The target was a type II toxin-antitoxin system PemK/MazF family toxin from Lactobacillales.

Target sequence: MVYIPKQRDLVWIDFDPSKGKEIKKRRPALVISTNGYNRTTGFCIVSPITSNVVRSNPTYYTLNEELETKGQVAVAQIYTMDYSKEANRNIQYIEQLELEDFLMIQQIEIQIFGFKYM

Starting minibinder sequence: MNAEEQIDKIADQMAEIVKENEEKAKDFVKKGHDDPDILKEIAKIMKKAKSLEDLKKIAEEAGDPNKGKLIFIVVFLDEDVIKKLKEKLS

Folding the sequences together gives this model.
Amino acid sequence: MVYIPKQRDLVWIDFDPSKGKEIKKRRPALVISTNGYNRTTGFCIVSPITSNVVRSNPTYYTLNEELETKGQVAVAQIYTMDYSKEANRNIQYIEQLELEDFLMIQQIEIQIFGFKYM
Amino acid sequence: MNAEEQIDKIADQMAEIVKENEEKAKDFVKKGHDDPDILKEIAKIMKKAKSLEDLKKIAEEAGDPNKGKLIFIVVFLDEDVIKKLKEKLS
């Protein structure tokens, strides 16, 4: 059975080494792209989750402590991930974030992108 | 503010974003969810971006910030979820 990432999924995924940036290890991430985007493109878009607490930056969101997944979502960071088996990302479903927490994250996304609050 | 009030406020904000762009974007948003060619072009843009700020800059440099808003809606905002939330809250 092929796993197709869904919006709000928390996943383990292998990040590629970037040009001078250190995302070499397997880390948890939040799937933020819609199901339609994921299914049609063969990519999903994720924000990484870090165990390093960033208390003074409003673009980080602390996950509910009841979750299996621990840490803060780096909401401003986005990475396009090929989730096919051939891409060797080894994407692995953990759990799905509750809608309420996800909507709080989407509000942060909206603010970063610069939509005016109505 | 309690959690229910926060969720209602967020749902209103999301609905206004979609409504504000609906007249210009109805076909683009529908095609963006269903049409592989449009989503593939969007995916090329998304591969370049490493942050939401990058995505915003790419749209501004193309001279059409409305397209950036439409891309955001197509990629990140699920209209059916927004509609369902508004129905539940009303």

All structures and binding effects described here were computed, not measured.

The short version for A3E+I17V+F72W: likely much worse binding. In the binder's helix 1, A3 had made no steady contact and I17 had rested against target F115, while F72 in helix 5 had nestled among target E109, I110, F113 and F115. The variant could not be placed reliably on the target, and no single mutation could be blamed.

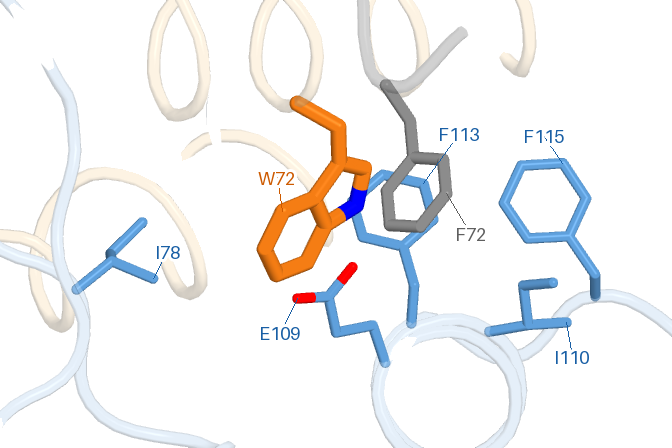
F72W overlaid on the parent's pose near target I78, E109, I110, F113 and F115, with the old side chain gray, the new one orange and target residues blue. In every panel, a dashed line is a polar contact in that particular model; the text follows the consensus of the predictions, so the two can differ.

Summary for A49S: a predicted setback. This binder loop position only grazed target I78, whether alanine or serine, so the contacts did not explain the cost of adding a hydroxyl group.

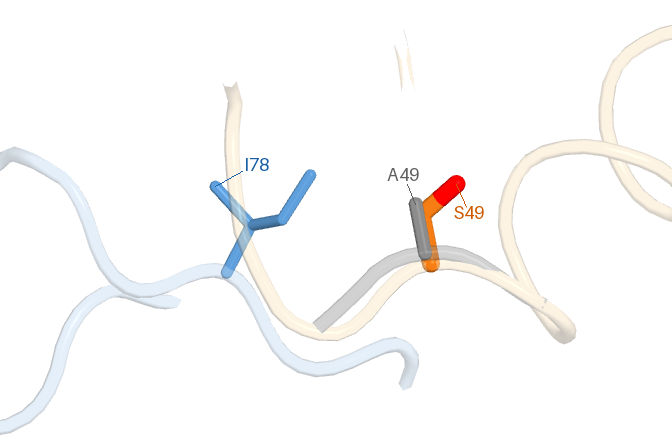
A49S beside target I78.

In our computational screen, L39M was predicted to weaken binding. Leucine in the binder's helix 3 had lain against target Y37 and T40, whereas methionine met T40 and T41. Binder V74 gained a backbone hydrogen bond to target T34, but this apparently did not compensate for leaving the aromatic ring.

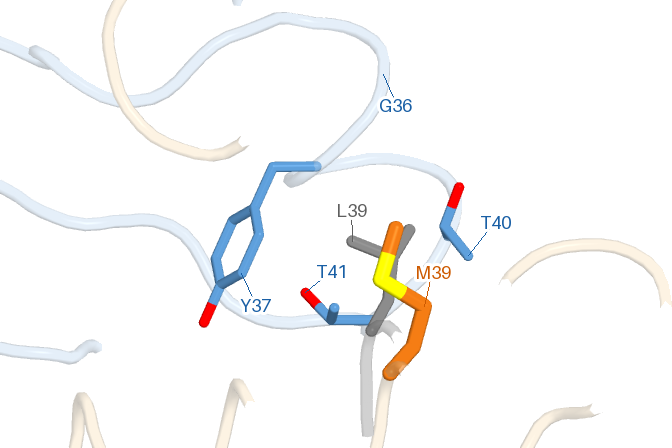
L39M with target G36, Y37, T40 and T41.

Should the binder carry K47L, its affinity was expected to fall sharply. The helix 3 lysine had lain along target F43 and T80, and with leucine no dependable complex emerged. A branched, wholly nonpolar side chain may have suited this spot less than a flexible one with a polar tip.

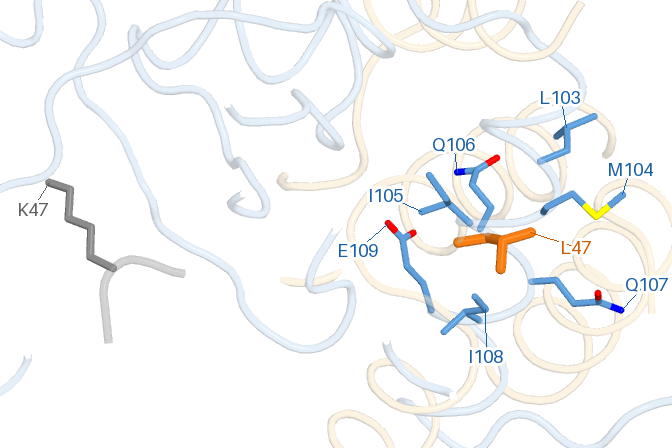
K47L overlaid on the parent's pose, with target L103 through E109 drawn.

E20R+M46K+L85N was worth a look because it severely impaired predicted binding. Binder E20 (helix 1) had only brushed target M118, and L85 (helix 6) had no steady partner. M46 (helix 3) had contacted target I45 and hydrogen-bonded through its backbone to T80. The variant's binding mode was unresolved. Placing a charge beside I45 was a plausible cause, though it was not tested alone.

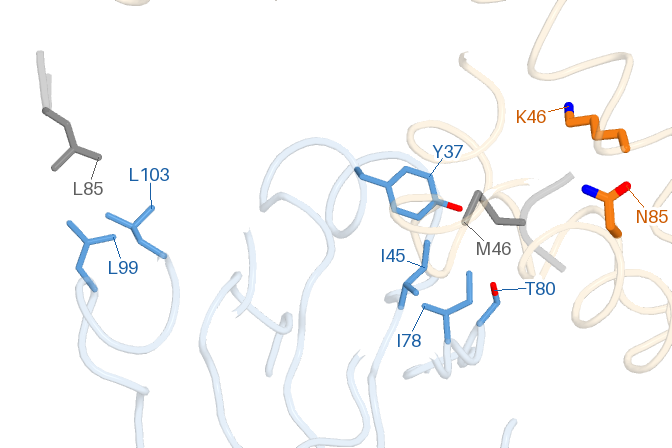
M46K and L85N overlaid on the parent's pose, with target Y37, I45, I78, T80, L99 and L103.

Against the target, F76N made for a much worse binder in the predictions. At the end of the binder's helix 5, F76 had covered target I32 and I45 while its backbone hydrogen-bonded to Q7 and Q106. Asparagine left no trustworthy pose, probably because a polar amide was a poor partner for those isoleucines.

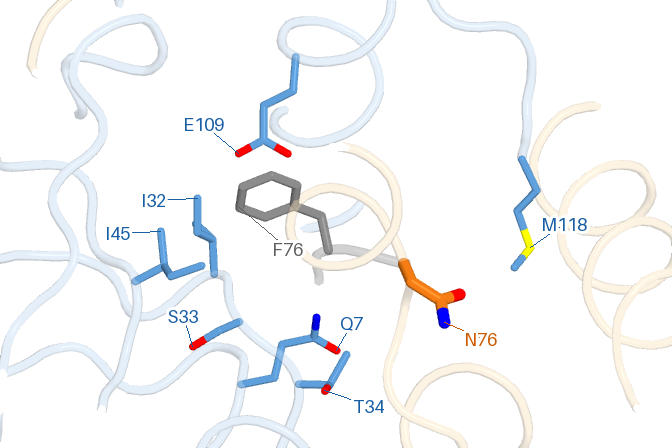
F76N with target Q7, I32, S33, T34, I45 and E109.

The short version for L39T: likely worse binding. Threonine reached only target T41, giving up leucine's contacts with Y37 and T40, although binder V74 and D78 gained contacts with target T34. Both replacements at this helix 3 position had now lost Y37, suggesting that leucine's shape fitted the ring particularly well.

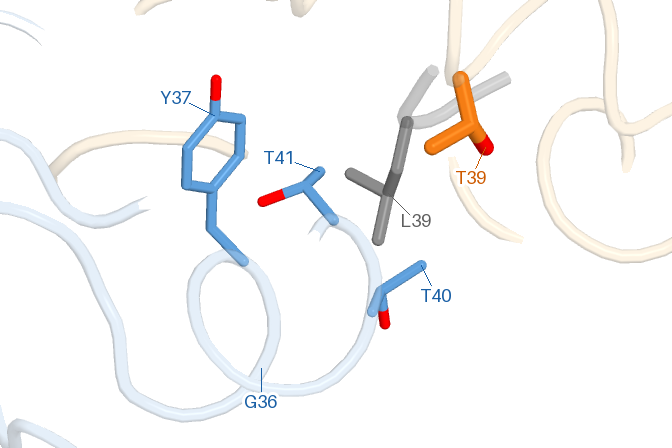
L39T with target G36, Y37, T40 and T41.

Summary for K50G: a predicted improvement. This binder loop residue kept its backbone-to-backbone hydrogen bond with target I78, which required no side chain. Elsewhere, the backbone of binder L77 gained a hydrogen bond to target Q7, and binder D78 settled against target F102 and L103. Glycine's conformational freedom may have let the whole binder seat more closely. This variant became the parent sequence.

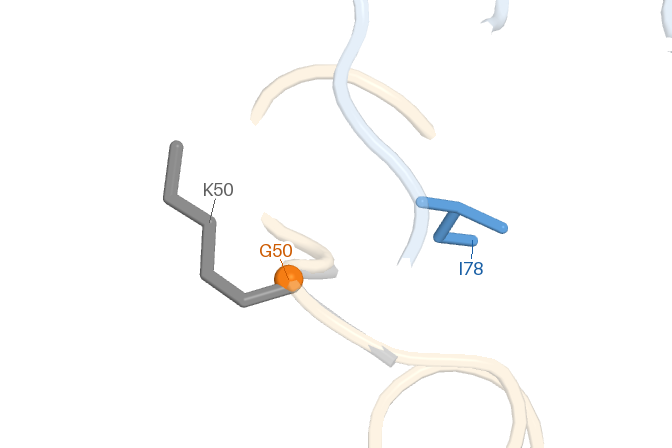
K50G beside target I78.

In our computational screen, F72W+F76V+D78A was predicted to weaken binding greatly. The binder's helix 5 phenylalanines had covered two patches, F72 around target I110 and F113, and F76 around target I32, I45 and I78. Binder D78, in the following loop, had contacted target F102, L103 and Q106. No credible complex resulted, and the three effects could not be separated from this variant alone.

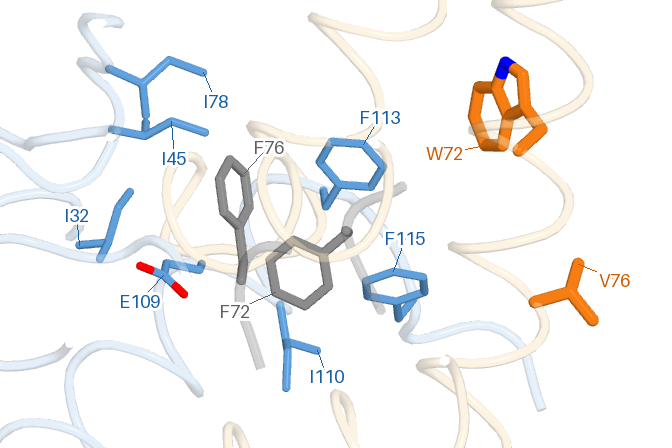
F76V and F72W overlaid on the parent's pose, with target I32, I45, I78, I110, F113 and F115.

Should the binder carry L77F, its affinity was expected to fall. The new ring in the loop reached target Q106 and I110, but the backbone hydrogen bonds from binder positions 77 and 79 to target Q7 disappeared, as did binder D78's contacts with target F102 and L103. Accommodating the ring seemed to pull the loop out of place.

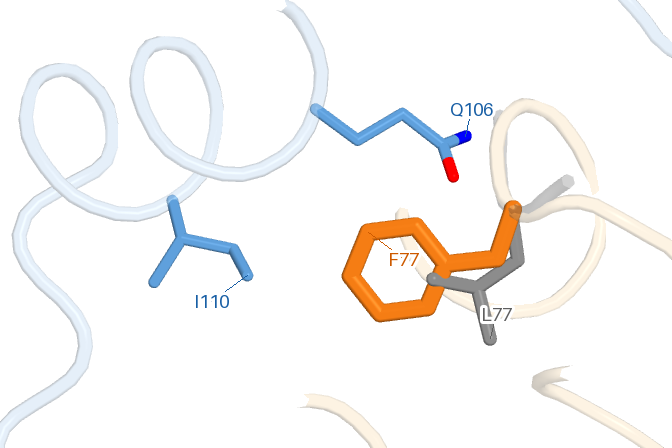
L77F with target Q106 and I110.

D78A was worth a look because it severely impaired predicted binding. The binder's loop aspartate had leaned on target F102 and L103, with a backbone hydrogen bond to Q106, and alanine left the pose undetermined. A short polar side chain may have helped shape the turn into helix 6. This mutation alone could have accounted for the result of F72W+F76V+D78A.

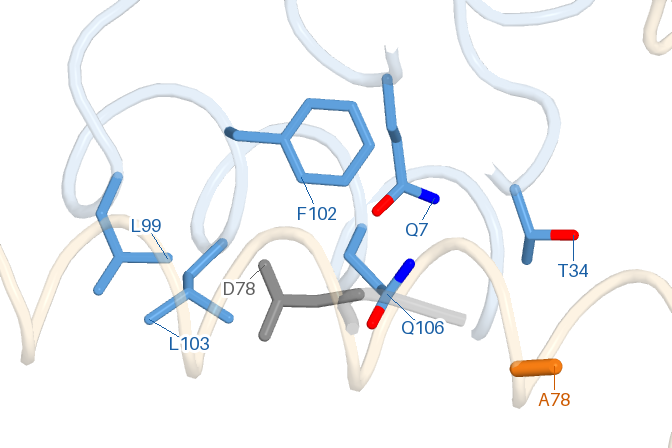
D78A overlaid on the parent's pose, with target Q7, T34, L99, F102, L103 and Q106.

Against the target, K47N+S51P+V74I made for an essentially unchanged binder in the predictions. In helix 3, N47 only skimmed target F43 and T80, and loop residue P51 remained as peripheral as serine had been. In helix 5, I74 gained a backbone hydrogen bond to target T34. Binder G50 lost its bond to target I78 and binder L52 lost target F113, so gains and losses may have cancelled. The parent sequence was retained.

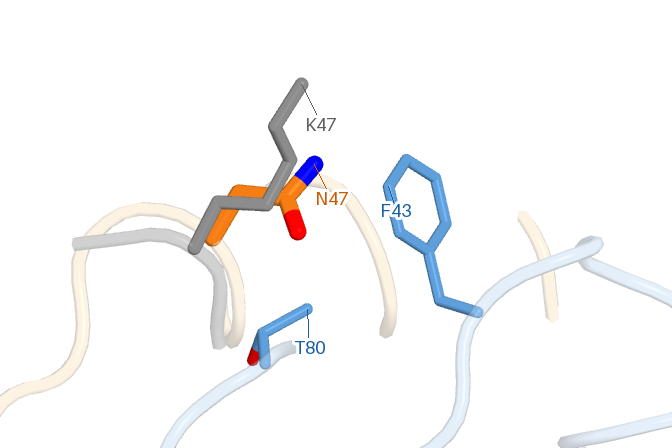
K47N with target F43 and T80.

The short version for K69F+F72W+F76V: likely better binding. All three positions lay in the binder's helix 5. F69 kept lysine's partners, target F113 and F115, but offered them an aromatic ring. W72 retained target E109, I110 and F113, exchanged F115 for Q106, and hydrogen-bonded to E109, which phenylalanine's side chain could not do. V76 gave up target I45 and I78 but kept I32 and the backbone bonds to Q7 and Q106.

Binder E53 and E79 also gained contacts, while helix 1 lost some. The smaller valine may have made room for tryptophan, but no mutation could be credited individually. Evidently F72W and F76V were acceptable in this setting, with D78 intact. This variant became the parent sequence.

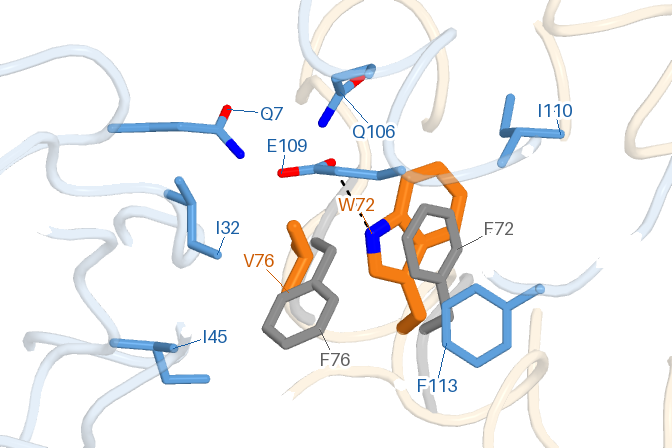
F76V and F72W with target Q7, I32, I45, Q106, E109, I110 and F113.

Summary for Q13E: a large predicted setback. Glutamine in the binder's helix 1 had lightly touched target Q107, I110, K116 and M118, and glutamate brushed only Q107 and I110. Binder I7 regained target L103, but binder L52 lost its backbone bond to target A76, E53 lost target I112, and W72 lost target Q106. The added charge may have shifted the binder as a whole.

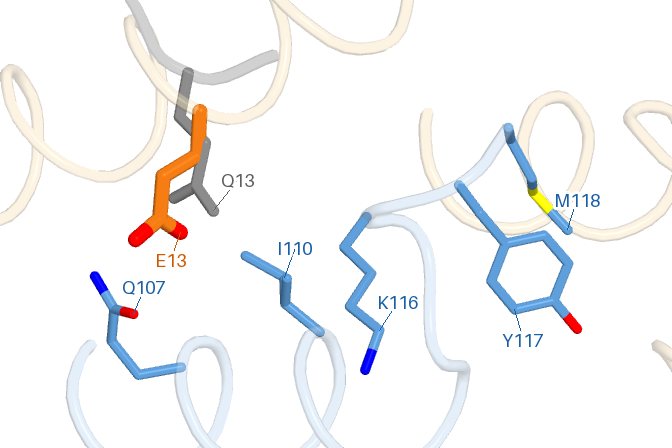
Q13E with target Q107, I110, K116, Y117 and M118.

In our computational screen, P36K+L77I+D78G was predicted to weaken binding greatly. Binder P36 (helix 3) had been marginal to target T40, whereas loop residues L77 and D78 had anchored their backbones to target Q7 and Q106, respectively. No reliable arrangement was found. Removing the aspartate side chain echoed D78A, though the other mutations could have contributed.

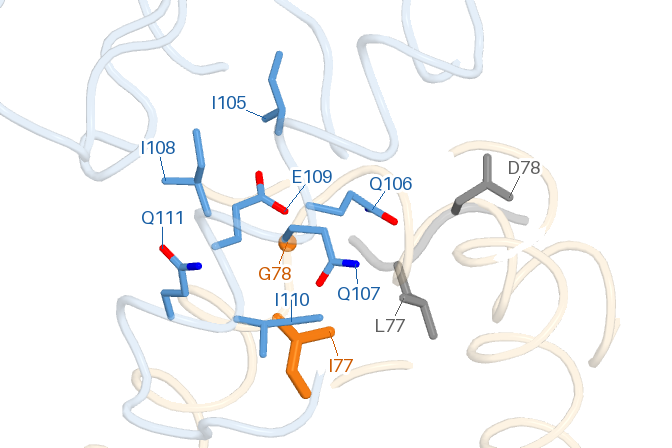
D78G and L77I overlaid on the parent's pose, with target I105 through Q111 drawn.

Should the binder carry D78N, its affinity was expected to hold roughly steady. Asparagine preserved the loop's contacts with target F102, L103 and Q106 and added a hydrogen bond to Q7. Size and polarity thus seemed more important here than negative charge. The parent sequence kept aspartate.

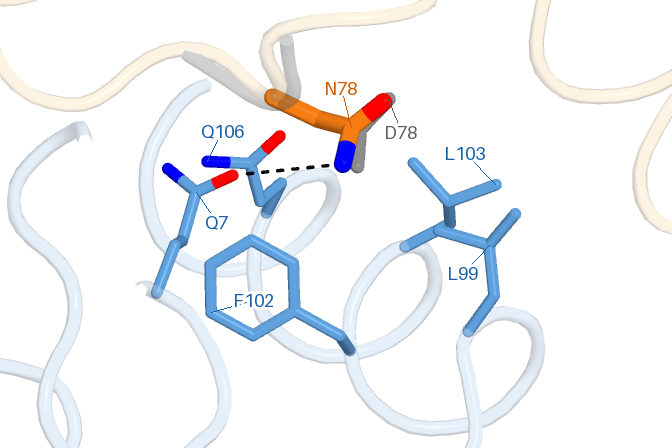
D78N with target Q7, L99, F102, L103 and Q106.

D80N was worth a look because it hardly moved predicted binding. Both side chains, in the binder's helix 6, merely grazed target L99, so the charge probably mattered little at this edge. The mutation was not kept.

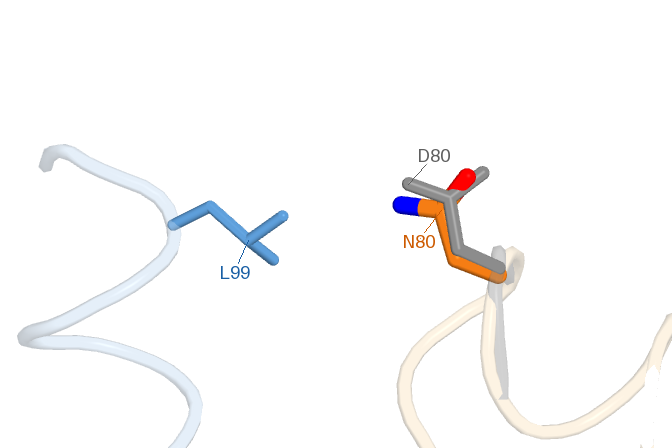
D80N beside target L99.

Against the target, Q13N+L52A+V75F made for a much worse binder in the predictions. N13 in helix 1 had no steady contact. In helix 4, A52 kept the backbone bond to target A76 and the contact with F113, but lost leucine's reach to target I78, E109 and I112. In helix 5, F75 kept the backbone bond to target T34 but lost Y37. Binder W72 also lost target Q106 and its hydrogen bond to E109. Despite a few new contacts elsewhere, poorer nonpolar packing was a plausible cause, though it could not be assigned to one mutation.

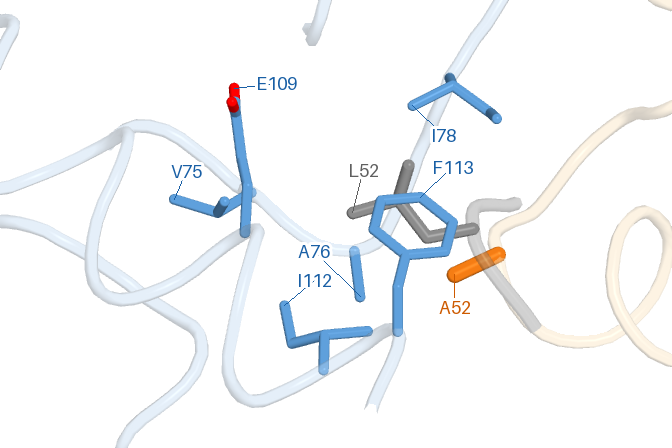
L52A with target V75, A76, I78, E109, I112 and F113.

The best design carried K50G+K69F+F72W+F76V and was predicted, with a confidently modelled interface, to bind far better than the starting sequence.

Final sequence: MNAEEQIDKIADQMAEIVKENEEKAKDFVKKGHDDPDILKEIAKIMKKAGSLEDLKKIAEEAGDPNKGFLIWIVVVLDEDVIKKLKEKLS

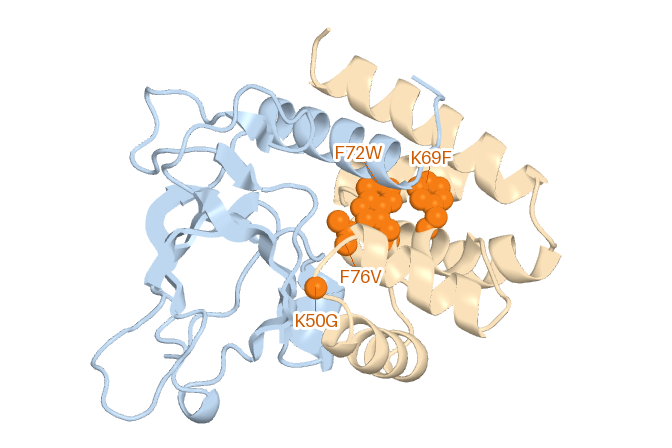
The final complex, with the target pale blue, the binder pale orange and side chains differing from the start as orange spheres.

Overall, the predictions favored nonpolar coverage of target I110, I112, F113 and F115, supplied by binder M14, I17, L52 and the aromatic F69 and W72, the last also hydrogen-bonding to target E109. They favored leucine at binder position 39 against target Y37, retention of M46 beside target I45, and a nonpolar residue at binder position 76 against target I32. Backbone hydrogen bonds joined binder G50, L52 and V75 to target I78, A76 and T34, and binder positions 76 to 79 to target Q7 and Q106. Glycine suited binder position 50, and aspartate or asparagine suited position 78.

The predictions disfavored glutamate at binder position 13, methionine or threonine at 39, leucine at 47, serine at 49, asparagine at 76, phenylalanine at 77 and alanine at 78. A new local contact was generally a poor bargain when it cost the backbone hydrogen bonds that held the binder in place.